# Fitting a nanobody to bacterial glucose-6-phosphate isomerase

This site on bacterial glucose-6-phosphate isomerase is a patch of strands and loops lined mostly with nonpolar side chains. With few polar groups to steer by, a binder faces the problem of displacing water and matching the shape beneath.

Target sequence: MITVTARKLNEMKKVLMDETVFGPSEIYFVVKNPPQNITILLPNLLGKEFNKTYGHYHKPHYPEKYTLLYGKGAVLMQRLKNENDYFGDISKIKFVKLKLNKEFLIPKGFGHSLVNLGDVPLITKDDWNDKNASHLYEPITTKRGMGYYVVKGENGETEFVENCNYNNLPKLIW

Starting nanobody: EVQLVESGGGLVQAGGSLRLSCVASGITVGTNIMAWYRQPPGNERDWVATIYIVIIVYADSVKGRFTVSRDNAKNTLYLQMNSLEPEDTATYYCWDVWNKIWGQGTLVTVSS

The predicted pose of the binder on its target:
């Protein structure tokens, strides 16, 4: 059965750099039809921050494949220092731009968030199936997002702002 | 072979309305990710709207004025354009996101 969900802006405020931003009431949509789920992530900014998915880990740790179908986007992903401590420090954090029609493997152990860098909807497919693992949002909620916020600079360039709710963040690899 | 054929373009006065059609063959419009784009003279193609299943999203520049719909029985995608402005002058294309297929386009000219 195909399921359609929408992420409300109010739900996202817990993981935004600026929780007071205004914007569309729904900022991204997921059409669940395993093994081919579709995400449509709107191109709006959230303050200075590029629009993004909420962010989550898999529990238990399990990999996932994303394919960029349309638009410009990236995956922000981070690996726990201790894979058994979902609320602990981060050992590695990477920002990886997606290539059109190319599969990108998110390795197991990486929490991740999808980021729209463009001015059109970012459309991806993924191979997620709830049979293998569940999405764990709480570690991301508790820290108010991923280790970095991805923001649009004054000249349109991509910039990164550290999330100070994380201790001992590694340098972003991008 | 997948084909997308747009029609319904023409000359219209500012404030007027036009309905574009995109007839598809070789694919099913209702199960594919479909989009409308437009290319103003001398410019690149700009995104207008995307439809997938029950989700329809619009560019800010057309929101509230343009409406996307489809007729699955006719395998046809529509773009209803209201309150047209000279800045809406462009060649309008439908786009099959999945198969990466463009239609041939239909020219819309909005006179002041």
């Amino acid at each position: 059965m195909i399921t359609v969900t929408a992420r409300k802006l109010n739900e996202m405020k817990k993981v935004l750099m600026d929780e007071t931003v205004f914007g569309p009431s729904e900022i991204y949509f997921v059409v669940k039809n395993p093994p081919q789920n579709i995400t449509i992530l709107l191109p709006n900014l959230l303050g200075k921050e590029f629009n993004k998915t909420y962010g989550h880990y898999h529990k238990p740790h399990y990999p996932e494949k994303y394919t960029l179908l349309y638009g410009k986007g990236a995956v922000l992903m981070q690996r726990l220092k201790n894979e058994n401590d979902y609320f602990g420090d981060i050992s590695k954090i990477k920002f990886v731009k997606l290539k059109l029609n190319k599969e990108f493997l998110i390795p197991k152990g990486f929490g991740h968030s999808l980021v729209n860098l463009g001015d059109v909807p970012l459309i991806t497919k993924d191979d997620w199936n709830d049979k293998n693992a569940s999405h764990l949002y709480e570690p991301i909620t508790t820290k108010r997002g991923m280790g970095y916020y991805v923001v649009k600079g004054e000249n349109g360039e991509t910039e990164f702002v550290e999330n100070c709710n994380y201790n001992n963040l590694p340098k972003l690899i991008w | 072979e997948v084909q997308l054929v747009e029609s319904g373009g023409g000359l219209v006065q500012a404030g007027g309305s036009l309905r574009l059609s995109c007839v598809a063959s070789g694919i099913t419009v209702g199960t594919n990710i479909m989009a409308w784009y437009r290319q103003p003279p001398g410019n690149e193609r700009d995104w207008v709207a995307t439809i997938y299943i029950v989700i329809i999203v619009y560019a800010d520049s057309v929101k509230g004025r343009f409406t996307v719909s489809r007729d699955n029985a006719k395998n046809t995608l529509y773009l209803q354009m209201n309150s047209l402005e000279p800045e809406d002058t462009a060649t309008y294309y439908c786009w099959d996101v999945w198969n990466k297929i463009w239609g041939q386009g239909t020219l819309v000219t909005v006179s002041s």

Every structure here, and every gain, loss or tie, is a computational estimate rather than a measurement. Numbering is sequential along each chain, not by an antibody scheme. Each trial alters the nanobody and is compared with the reference, the best design so far, which is initially the starting design.

## Trial 1: Valine in place of Ile33, tryptophan in place of Tyr52

With valine in place of Ile33 in CDR1 and tryptophan in place of Tyr52 in CDR2, the design ranks worse. In the reference, Ile33 rests on target Ile123, while Tyr52 covers target Val31, Ile38 and Ile40. The variant cannot be placed reliably, so its contacts are unknown, and either change could be responsible.

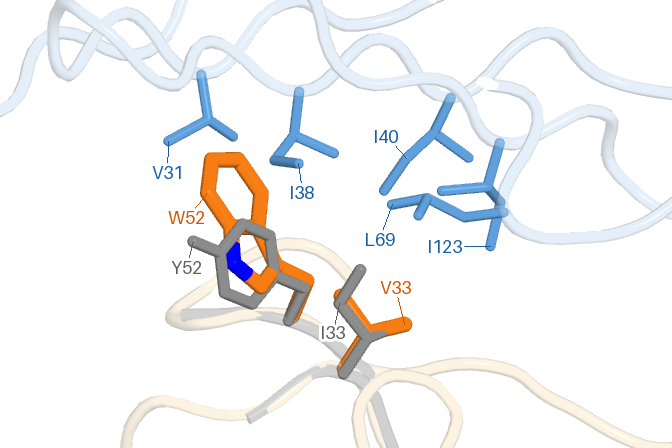
Valine in place of Ile33 and tryptophan in place of Tyr52, overlaid on the reference pose, with old side chains gray, new ones orange and target Val31, Ile38, Ile40 and Ile123 blue. Only one of the repeated predictions is pictured each time, with dashes for its possible hydrogen bonds; a bond that most other predictions lack is treated as absent in the text.

## Trial 2: Threonine in place of Ile33, arginine in place of Ile55

The modelled interface deteriorates sharply with threonine in place of Ile33 and arginine in place of Ile55. The original Ile55, in CDR2, lies against target Val4, Phe29 and Ile40. No dependable pose emerges, perhaps because both changes bring polar groups to surfaces that cannot repay the loss of their water.

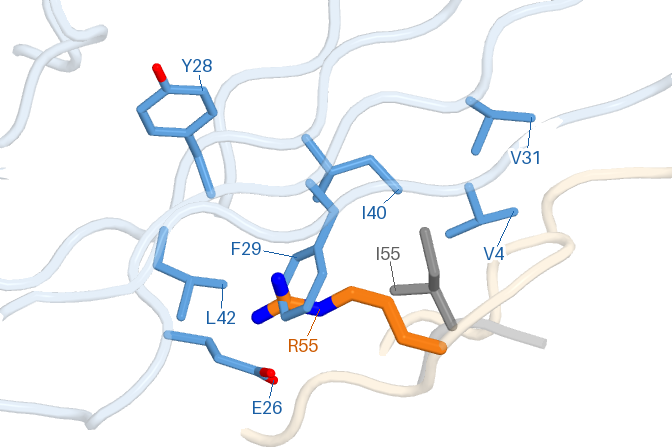
Arginine in place of Ile55, overlaid on the reference pose near target Val4, Phe29 and Ile40.

## Trial 3: Glutamine in place of Tyr52, valine in place of Ile55

Glutamine in place of Tyr52, paired with valine in place of Ile55, ranks worse. Both original residues touch target Ile40, and both replacements offer less nonpolar surface. That may loosen the packing, though the new arrangement is uncertain.

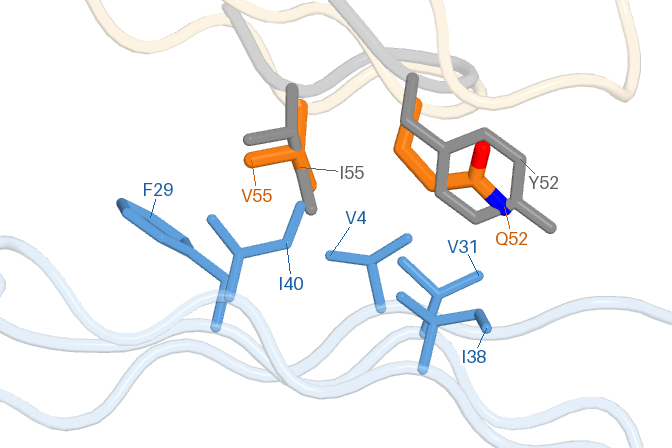
Glutamine in place of Tyr52 and valine in place of Ile55, beside target Val4, Phe29, Val31, Ile38 and Ile40.

## Trial 4: Serine in place of Thr50, arginine in place of Tyr52

Putting serine in place of Thr50 and arginine in place of Tyr52 makes the design rank far worse. Thr50, in CDR2, only grazes target Pro121 and Ile123. A charge on the tyrosine's nonpolar patch is a plausible cause, but the changes are not separated and the variant has no trustworthy placement.

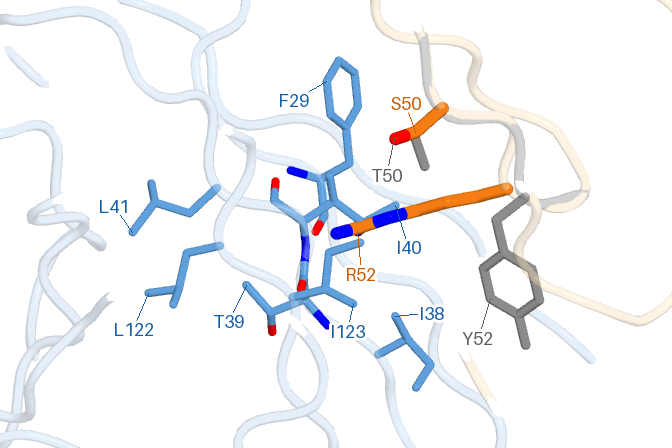
Serine in place of Thr50 and arginine in place of Tyr52, overlaid on the reference pose near target Ile38, Ile40 and Ile123.

## Trial 5: Histidine in place of Ile33

On its own, histidine in place of Ile33 ranks worse. Its contacts are unresolved, but a flat, polar ring probably suits target Ile123 less well than a branched hydrocarbon does.

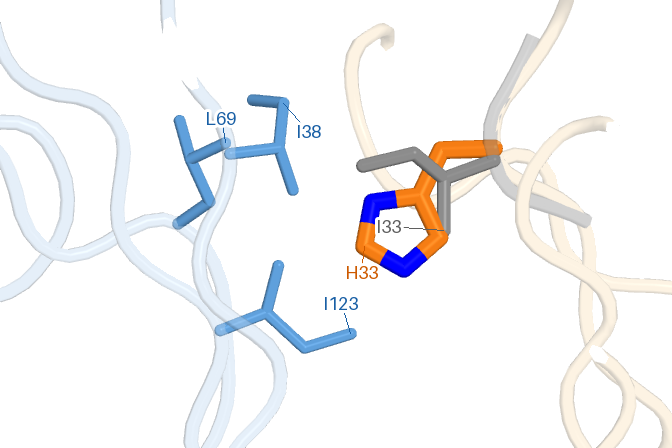
Histidine in place of Ile33, overlaid on the reference pose near target Ile38, Leu69 and Ile123.

## Trial 6: Tyrosine in place of Ile33, glycine in place of Lys100

With tyrosine in place of Ile33 and glycine in place of Lys100, the modelled interface deteriorates. In the reference, Lys100 of CDR3 hydrogen-bonds to the backbone of target Leu69. Glycine might slacken that loop, or tyrosine might crowd target Ile123. The variant's pose is too doubtful to tell.

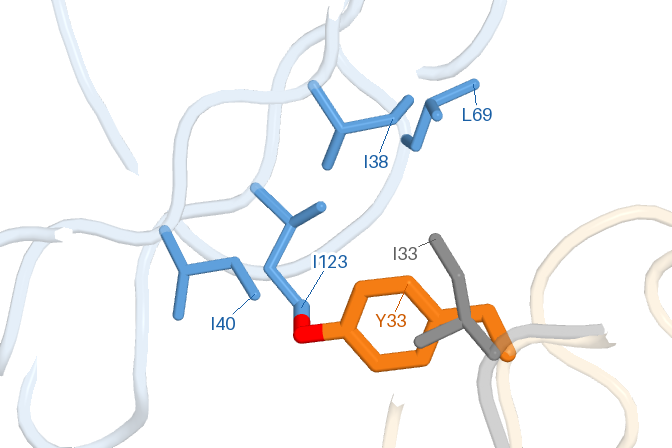
Tyrosine in place of Ile33, beside target Ile38, Ile40, Leu69 and Ile123.

## Trial 7: Isoleucine in place of Tyr52

The design ranks worse with isoleucine in place of Tyr52. Although no firm pose results, this single change suggests that being hydrophobic is not enough here. Spanning target Val31, Ile38 and Ile40 may take the reach and flat face of the tyrosine.

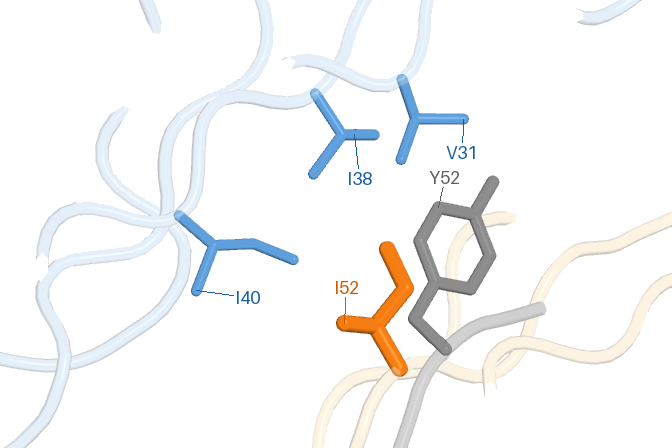
Isoleucine in place of Tyr52, beside target Val31, Ile38 and Ile40.

## Trial 8: Arginine in place of Val57, asparagine in place of Lys100

Arginine in place of Val57 and asparagine in place of Lys100 together rank worse. Val57, in CDR2, sits against target Phe29 and Leu42, unpromising neighbours for a charge. The hydrogen bond to target Leu69 may also suffer, but the new contacts cannot be read with confidence.

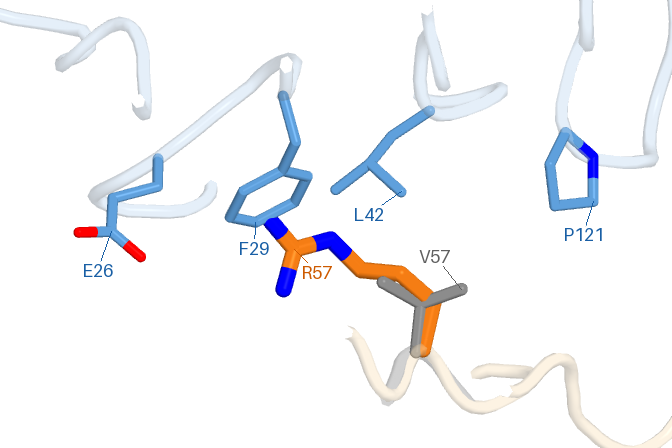
Arginine in place of Val57, overlaid on the reference pose near target Glu26, Phe29, Leu42 and Pro121.

## Trial 9: Threonine in place of Ile33, phenylalanine in place of Tyr52

The modelled interface deteriorates with threonine in place of Ile33 and phenylalanine in place of Tyr52. Phenylalanine keeps the ring and drops the hydroxyl, while threonine adds polarity where the binder meets target Ile123. With paired changes and an unsettled pose, the value of the tyrosine hydroxyl stays open. The starting design is still the reference.

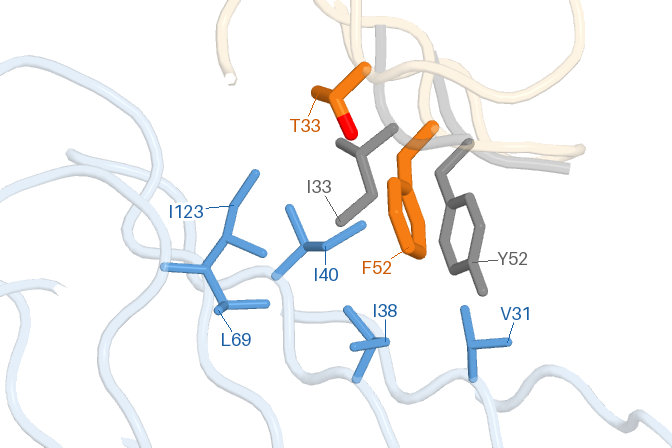
Threonine in place of Ile33 and phenylalanine in place of Tyr52, beside target Val31, Ile38, Ile40 and Ile123.

## Trial 10: Leucine in place of Trp98

Leucine in place of Trp98, in CDR3, ranks better and joins the reference. Where tryptophan leans on target Ile38, leucine meets target Leu69. In the binder's framework, Tyr37 loses its packing against target Tyr70, and Trp47 its packing against target Val120. The smaller side chain may seat the loop more comfortably, though the contacts alone do not explain the gain.

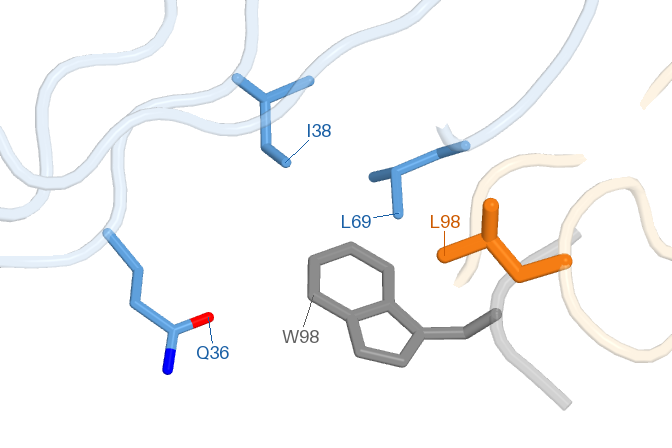
Leucine in place of Trp98, beside target Gln36, Ile38 and Leu69.

## Trial 11: Threonine in place of Val54, isoleucine in place of Trp95

With threonine in place of Val54 in CDR2 and isoleucine in place of Trp95 in CDR3, the modelled interface improves, and both are kept. Valine presses against target Val4, whereas threonine only brushes it. Position 95 skims target Tyr70 before and after. These contacts give no clear reason for the result, and neither change can be credited alone.

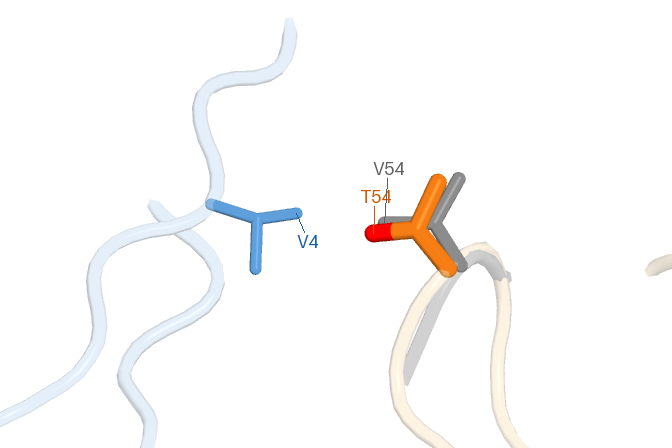
Threonine in place of Val54, beside target Val4.

## Trial 12: Serine in place of Thr31

Serine in place of Thr31 leaves the ranking about the same, so the reference keeps threonine. Neither residue makes lasting contact with the target from this CDR1 position, which probably explains why losing a methyl group matters little.

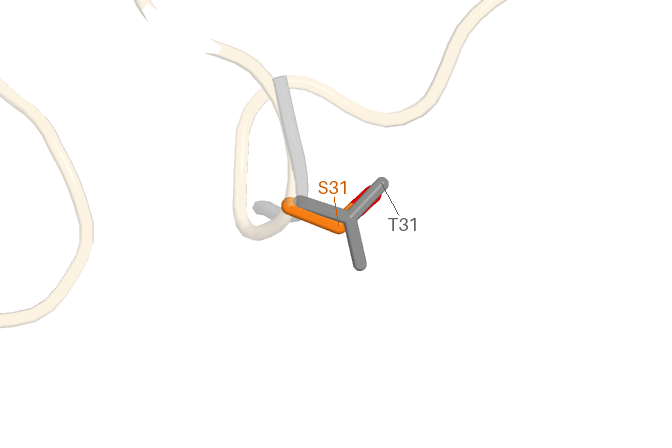
Serine in place of Thr31, with no target residue near enough to draw.

## Trial 13: Lysine in place of Ile56, isoleucine in place of Val57

The design with lysine in place of Ile56 and isoleucine in place of Val57 ranks better and becomes the reference. Position 56 has no persistent target contact in either form. Ile57 retains target Phe29 and Leu42 and also reaches Pro121. Elsewhere, binder Ile53 gains contact with target Val4, and binder Leu98 with target Ile123. The extra carbon at 57 may fill a gap, although the lysine could also contribute.

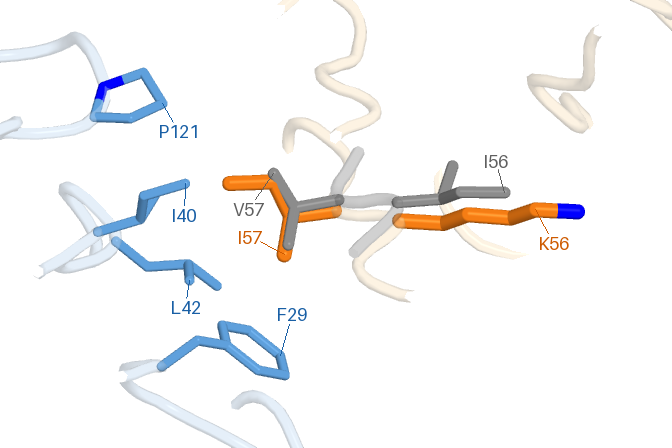
Lysine in place of Ile56 and isoleucine in place of Val57, with target Phe29, Ile40, Leu42 and Pro121.

## Trial 14: Serine in place of Tyr52

With serine in place of Tyr52, the modelled interface deteriorates severely, and the change is dropped. No reliable pose remains. A small polar side chain presumably leaves target Val31, Ile38 and Ile40 without the cover that the ring supplies.

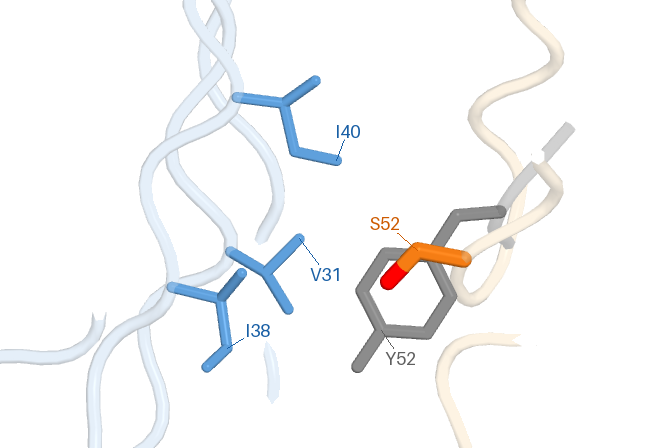
Serine in place of Tyr52, beside target Val31, Ile38 and Ile40.

## Trial 15: Histidine in place of Lys100

Histidine in place of Lys100 ranks better and is adopted. The lysine, hydrogen-bonded in the starting design, by now only grazes target Leu69 and Leu100. Histidine settles against target Tyr70, whose ring plausibly makes a better partner for another ring than for a flexible chain.

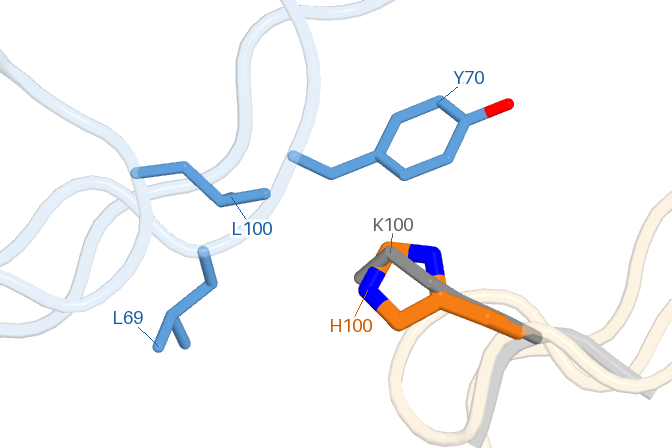
Histidine in place of binder Lys100, beside target Leu69, Tyr70 and Leu100.

## The resulting design

The best design overall comes from trial 15. It carries Thr54, Lys56, Ile57, Ile95, Leu98 and His100, ranks far better than the start, and has a confidently predicted interface.

Final nanobody: EVQLVESGGGLVQAGGSLRLSCVASGITVGTNIMAWYRQPPGNERDWVATIYITIKIYADSVKGRFTVSRDNAKNTLYLQMNSLEPEDTATYYCIDVLNHIWGQGTLVTVSS

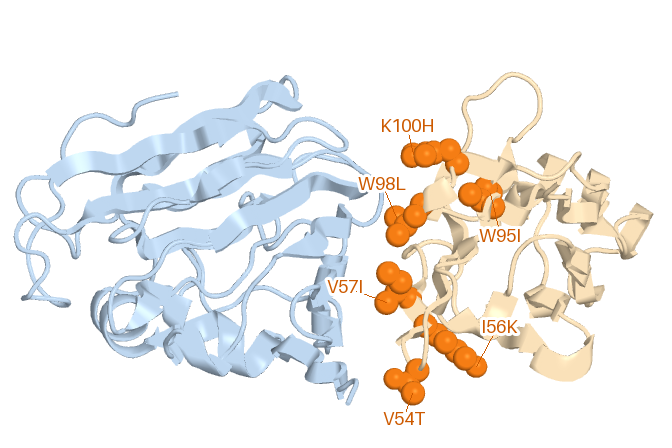
The whole final complex, with the target pale blue, the binder pale orange and side chains that differ from the start as orange spheres.

## What this target wants from a binder

The predictions favor broad, closely fitted nonpolar cover. In CDR2, that means tyrosine at 52 over target Val31, Ile38 and Ile40, with isoleucines at 53, 55 and 57 extending across target Val4, Phe29, Leu42 and Pro121. Aliphatic side chains suit binder positions 33 and 98, where both meet target Ile123 and Leu98 also meets target Leu69.

Target Tyr70 takes a hydrogen bond from binder Tyr37 and packing from Val97 and His100, while binder Trp47 covers target Pro43, Val120 and Pro121. Positions 37, 47, 53 and 97 are never varied, so their roles rest on modelled contacts alone.

The predictions argue against replacing Tyr52, especially with serine or arginine, and against replacing Ile33, although much of that evidence comes from paired changes. With the same caveat, they disfavor arginine at 55 or 57. Added charge appears to be tolerated at position 56, which makes no steady contact with the target.